The starting design is a 72-residue minibinder with an acidic leading loop and three helices, modelled against an HxlR family transcriptional regulator from the Terrabacteria group.

Target: MTKITNCALTTTLNLIGGKYKIEILYYLTRGTKRFNELQKYLPKATAKVLSSKLKELEEDGFIDKKIYPVIPPKTEYSLTERGKSLAPLILAIYEWGTSYFKEIGHENLCNVEELERLNQLVKDR

Starting design: SDDDDDDDDDAAGNPPFSFYGMAMFAFMMILIERTTTREEAEAVIAIFRDHMGDGYPELFAYARRRVEEKYQ

Computed backbone of the complex, before any changes:
Amino acid sequence: MTKITNCALTTTLNLIGGKYKIEILYYLTRGTKRFNELQKYLPKATAKVLSSKLKELEEDGFIDKKIYPVIPPKTEYSLTERGKSLAPLILAIYEWGTSYFKEIGHENLCNVEELERLNQLVKDR
Amino acid sequence: SDDDDDDDDDAAGNPPFSFYGMAMFAFMMILIERTTTREEAEAVIAIFRDHMGDGYPELFAYARRRVEEKYQ
Repeated sequence: MTKITNCALTTTLNLIGGKYKIEILYYLTRGTKRFNELQKYLPKATAKVLSSKLKELEEDGFIDKKIYPVIPPKTEYSLTERGKSLAPLILAIYEWGTSYFKEIGHENLCNVEELERLNQLVKDR
Repeated sequence: SDDDDDDDDDAAGNPPFSFYGMAMFAFMMILIERTTTREEAEAVIAIFRDHMGDGYPELFAYARRRVEEKYQ
């Protein structure tokens, strides 16, 4: 058994280091999202995988799930205060990656929209 | 199983990285840059390798090279 309780980094990775988790948290920094809105942001995630990752984030206290008892059912997700506390880390990850691509001379035209969003997040803080 | 290929489209061989690989790489490197000893940096690498498994050898080669440069 690892020393998860004694190592903050290992614990952090166990909580948010899974596939799609940082992406989900990032999109939720912009406000409450419905399940289908998250699917649009994460087109490579199947509905089953996305639902599983959302459940894990909820169980770990990063997001709240609200089910509206309407037909068809409406499910919304939002960050808890714990989830919101991760926003600066998520932004740092994107900024570092952008700088790394620039450093190695890697063209990344598919990241133009993400670069714009990162700049907005930094400026809006 | 056959439908378990929820693929990081670049995890197995496409540089530089899937979103997951790139996010974890950035996270690891940010932490390495903040270390103050070689032992601390090596521990960061070990923790990320244990978490991510064997699918990202180029990321860890880069990270080890940067640790050598920082602590030489």

The binder's first helix lays M22, F25, A26, M29 and I30 against a target helix bearing I93, W96, Y100 and F101. Its second helix covers target L9 and L13, while its loop aspartates pair with target K19 and K44. Every structure and outcome here comes from computation, and none from measurement.

Q: Say we engineer M29S and E33I into the binder. Gain, loss, or no real change?

A: A large predicted loss. Binder M29 rests against target W96, and E33 hydrogen-bonds to it. The candidate cannot be placed reliably, so weakened contact with that tryptophan is only a plausible explanation.

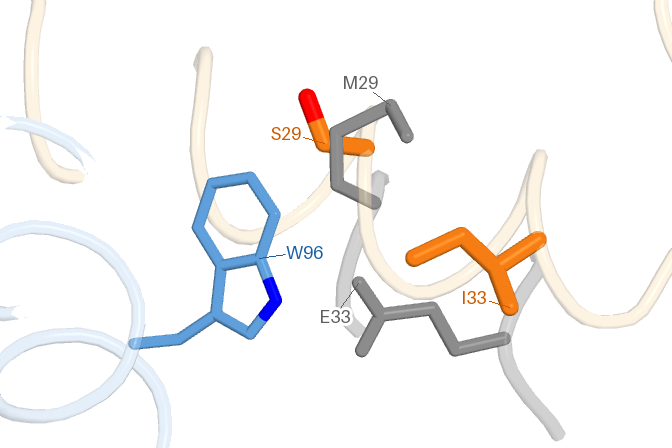
M29S and E33I beside target W96, with old side chains gray, new ones orange and target residues blue. Throughout, dashed lines are the polar contacts of just the one model drawn; only those that persist from model to model count as bonds in the text.

Q: If I introduce F19Y and M22Y, does predicted binding go down?

A: Yes, it drops. Binder position 19 still meets target E23, but Y22 keeps only F101 of the target patch that methionine covers, losing G97 and Y100. A flexible chain may fit there better than a rigid ring.

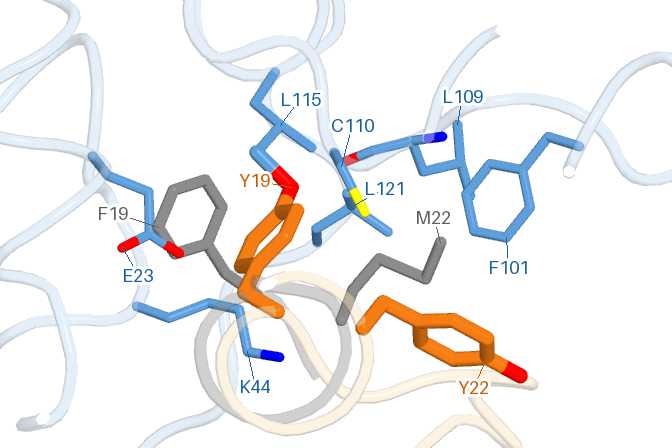
M22Y and F19Y, with target residues including E23 and F101.

Q: Assuming a candidate with D8Y and F48I is built, does it beat the running best?

A: Probably not; it is predicted to fall short. Tyrosine cannot keep binder D8's salt bridge to target K19, and isoleucine offers less surface than F48 to target L9 and L13. Either could matter, as the new placement is uncertain.

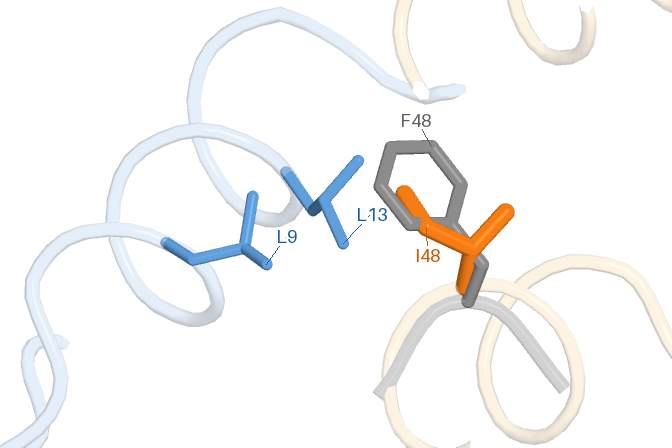
F48I beside target L9 and L13.

Q: Were the binder to carry F17M and F19I, how would it fare?

A: Likely worse than the running best. Binder F17 only grazes target Y100, while F19 lies against target E23. Both rings are gone, and there is no dependable model of what their replacements do.

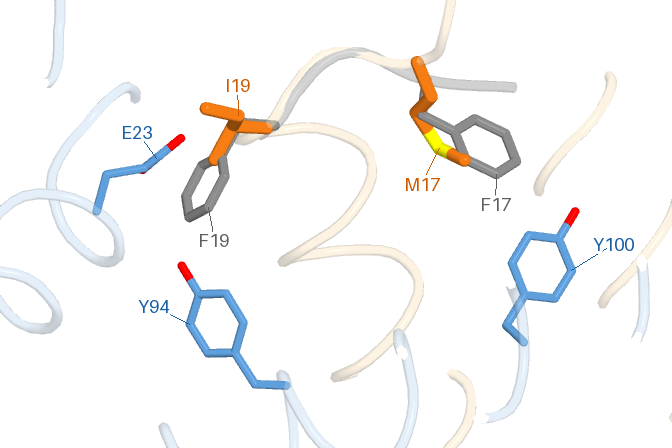
F19I and F17M with target E23, Y94 and Y100.

Q: If we introduce A23L and R66K, should we expect improvement?

A: No, expect a decline. Binder A23 skims target I22 and I93, whereas leucine presses against both, plus E23. Position 66 makes no lasting contact either way. The added contacts don't explain the decline, though crowding is possible.

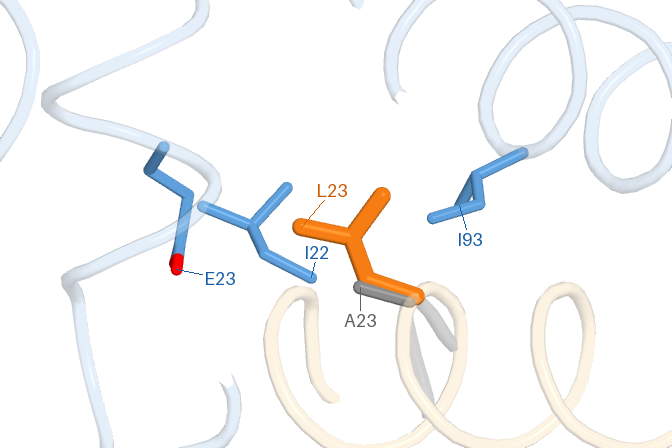
A23L among target I22, E23 and I93.

Q: Quick check on D6Y and F19L: gain, loss, or wash?

A: A predicted loss. Binder D6 hydrogen-bonds with target K19 and Y20 and touches V49, and tyrosine keeps none of this. Binder L19 still meets target E23. The lost polar contacts may matter, but so may the lost ring.

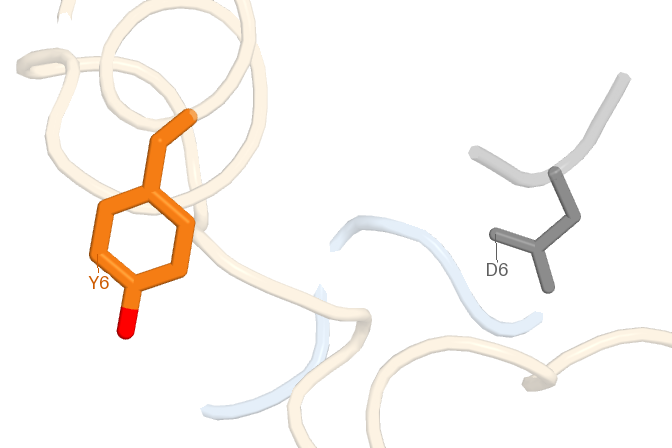
D6Y, with the old binder laid onto the new pose.

Q: Say we make D9G and I47H. Which way does binding move?

A: Down, in the prediction. Binder H47 keeps target L9, reaches L13 and hydrogen-bonds to T10, but glycine gives up the salt bridge to target K44. That sacrifice, or a polar ring among leucines, may outweigh the new bond.

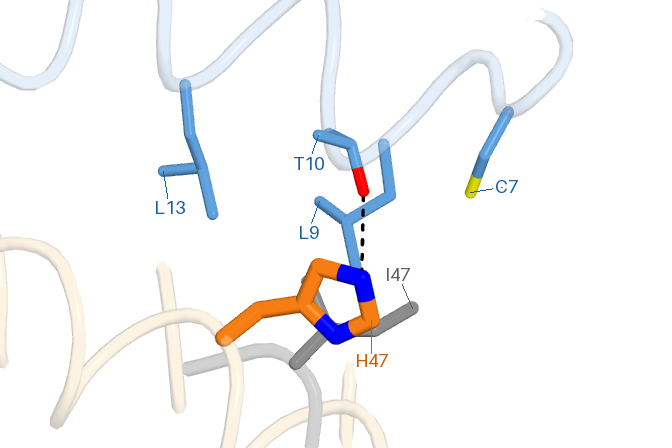
I47H with target C7, L9, T10 and L13.

Q: So if I introduce Y20W and R66K, does binding go down?

A: No, it is predicted to go up, and both changes enter the running best. Like the tyrosine, binder W20 hydrogen-bonds to the backbone of target G17 and lies over G18 and K19. Its broader ring may cover this glycine-rich stretch better. Binder K66 now brushes target E103, so the credit cannot be divided.

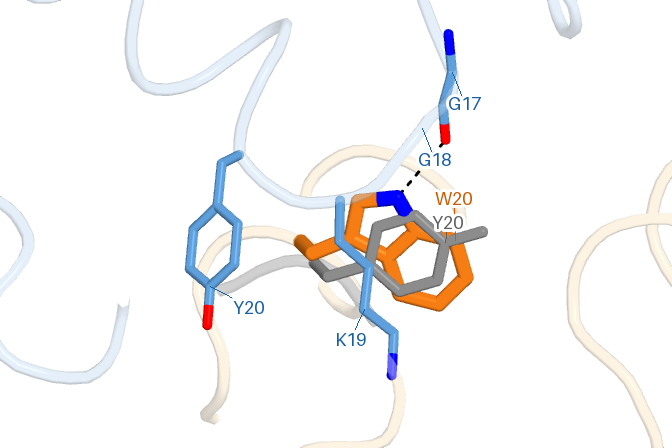
Y20W against target G17, G18, K19 and Y20.

Q: Would a candidate with F17L and F25L beat the running best?

A: Probably not; expect it to fall short. Binder position 17 has no stable contact before or after, and L25 keeps target W96 and Y100. Binder M24 slips off target I22, but the contacts offer no clear cause.

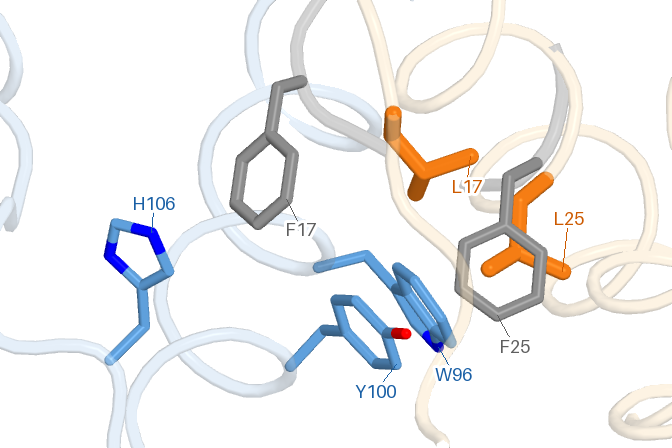
F25L and F17L with target W96, Y100 and H106.

Q: How would the binder fare carrying F25L and F27L?

A: Likely better, and both changes carry forward. Binder L25 again keeps target W96 and Y100. Position 27 holds target L89 while trading T12 and L13 for I93, and binder M24 and I30 lose target I22 and I93, respectively. Since F25L also appears in the previous loss, its partner seems to matter: leucine at 27 may nest better against this aliphatic patch.

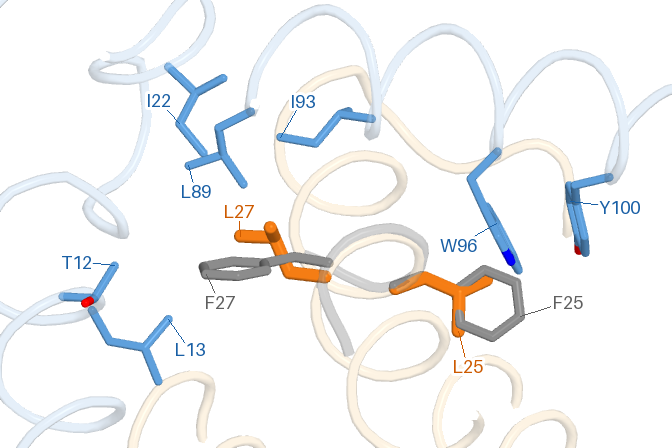
F27L and F25L with target residues including L89, I93, W96 and Y100.

Q: Should we expect F19L and A26D to improve things?

A: No, expect a steep decline, with no trustworthy placement. In the running best, binder F19 spans target I22, E23 and Y26, and A26 tucks against target I93 and W96. Burying a charge in that greasy spot is probably costly, though F19L may contribute.

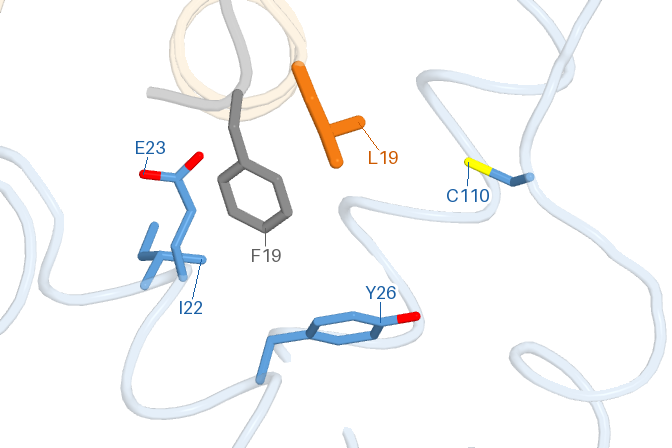
F19L with target I22, E23, Y26 and C110.

Q: L31M with K66N: gain, loss, or wash?

A: A predicted wash, so the running best stands. Methionine touches target L9 just as leucine does. Asparagine drops the salt bridge that binder K66 now makes with target E103, suggesting that this pairing is dispensable.

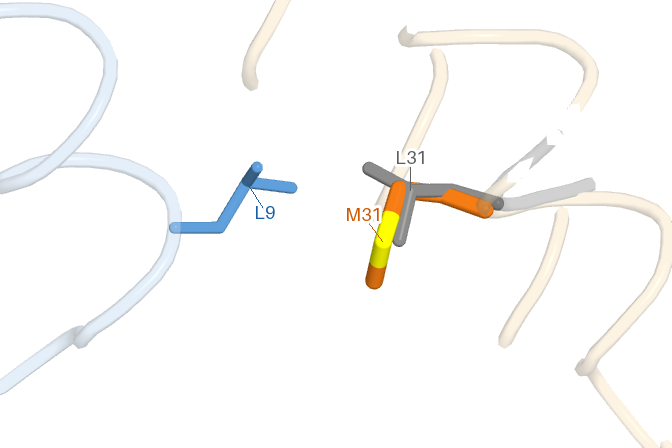
L31M beside target L9.

Q: Say we engineer in N14Q and P15A. Gain, loss, or no real change?

A: A predicted gain, and both are kept. Binder position 14, previously free, now grazes target H106 and L109. Position 15 moves from target Y100 to F101, while binder P16 settles onto target Y100 and I104 and binder L25 leaves that tyrosine. Removing a proline may let the loop lie more comfortably.

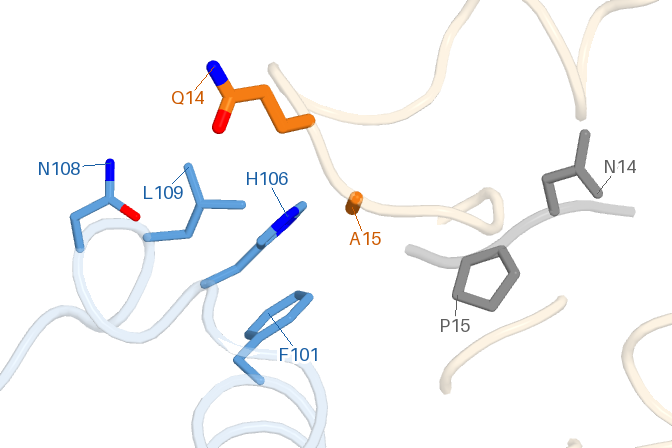
P15A and N14Q near target F101, H106 and L109, with the old binder laid onto the new pose.

Q: If I introduce A15E and F19H, does predicted binding drop?

A: Yes, sharply, and the binder shifts. Its E15 leaves target F101, its P16 loses target I104, and its H19 keeps target E23 without I22 or Y26. Both changes put polar groups at largely hydrophobic contacts, a likely mismatch.

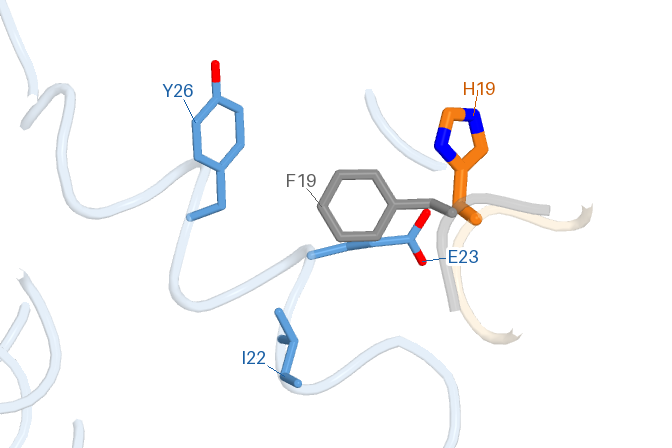
F19H with target I22, E23 and Y26.

Q: Assuming we build D10Q with L25V, does it beat the running best?

A: Probably not; it is predicted to fall far short. Binder position 10 stays unengaged. V25 still touches target W96, but binder I30 loses that contact. Valine is shorter and less comfortable in helices, which may disturb the packing.

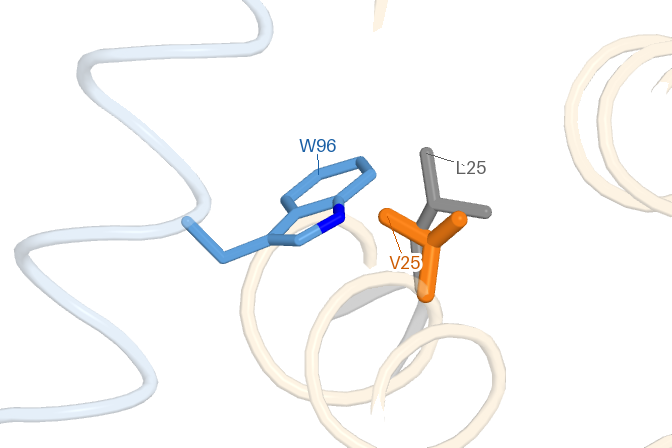
L25V beside target W96.

Q: Were the binder to carry A15E and R34Q, how would it compare?

A: Likely worse. Binder position 34 has no lasting contact either way, while glutamate again abandons target F101. Binder F19 also loses target Y26, and a new hydrogen bond from binder W20 to the backbone of target G18 apparently cannot compensate.

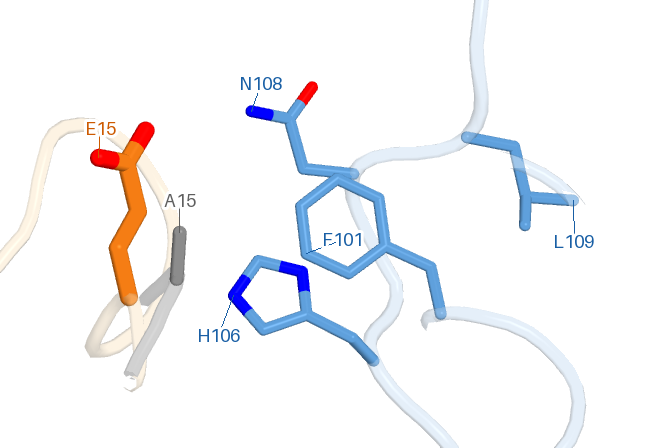
A15E near target F101, H106, N108 and L109.

Q: If we introduce F19A and I30V, should the binder improve?

A: No, expect a large decline. Binder A19 loses target I22 and Y26 and hardly reaches E23, while V30 keeps target A92 but loses W96. New contacts with target L9, T10 and Y100 seem unable to make up for the trimmed side chains.

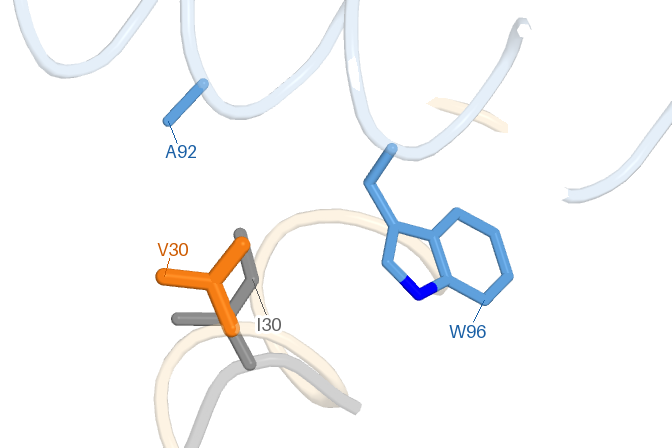
I30V with target A92 and W96.

The best design overall carries N14Q, P15A, Y20W, F25L, F27L and R66K. It has a confidently modelled interface and is predicted to bind far better than the start.

Final design: SDDDDDDDDDAAGQAPFSFWGMAMLALMMILIERTTTREEAEAVIAIFRDHMGDGYPELFAYARRKVEEKYQ

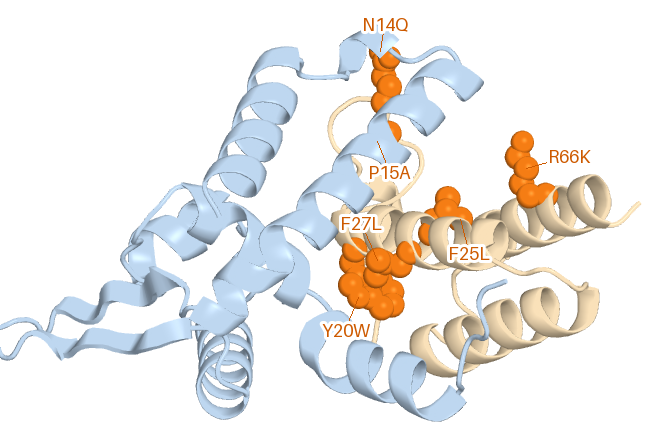
The final complex, with the target pale blue, the binder pale orange and side chains that differ from the start as orange spheres.

The predictions favor a closely fitted hydrophobic face. Against target L89, A92, I93 and W96, that means a small binder A26 surrounded by L25, L27, M29 and I30. Binder A15, P16 and M22 cover target Y100, F101 and I104, while binder L31, I47 and F48 gather around target L9. They also favor aromatic rings, with binder W20 over target G17 to K19 and binder F19 across target I22, E23 and Y26. Every candidate replacing F19 fares worse, though always with a second change.

Because all changes come in pairs, the cautions are inferences: avoid acidic side chains at binder positions 15 and 26, extra bulk at 22 and 23, and shortening L25, M29 or I30 around target W96.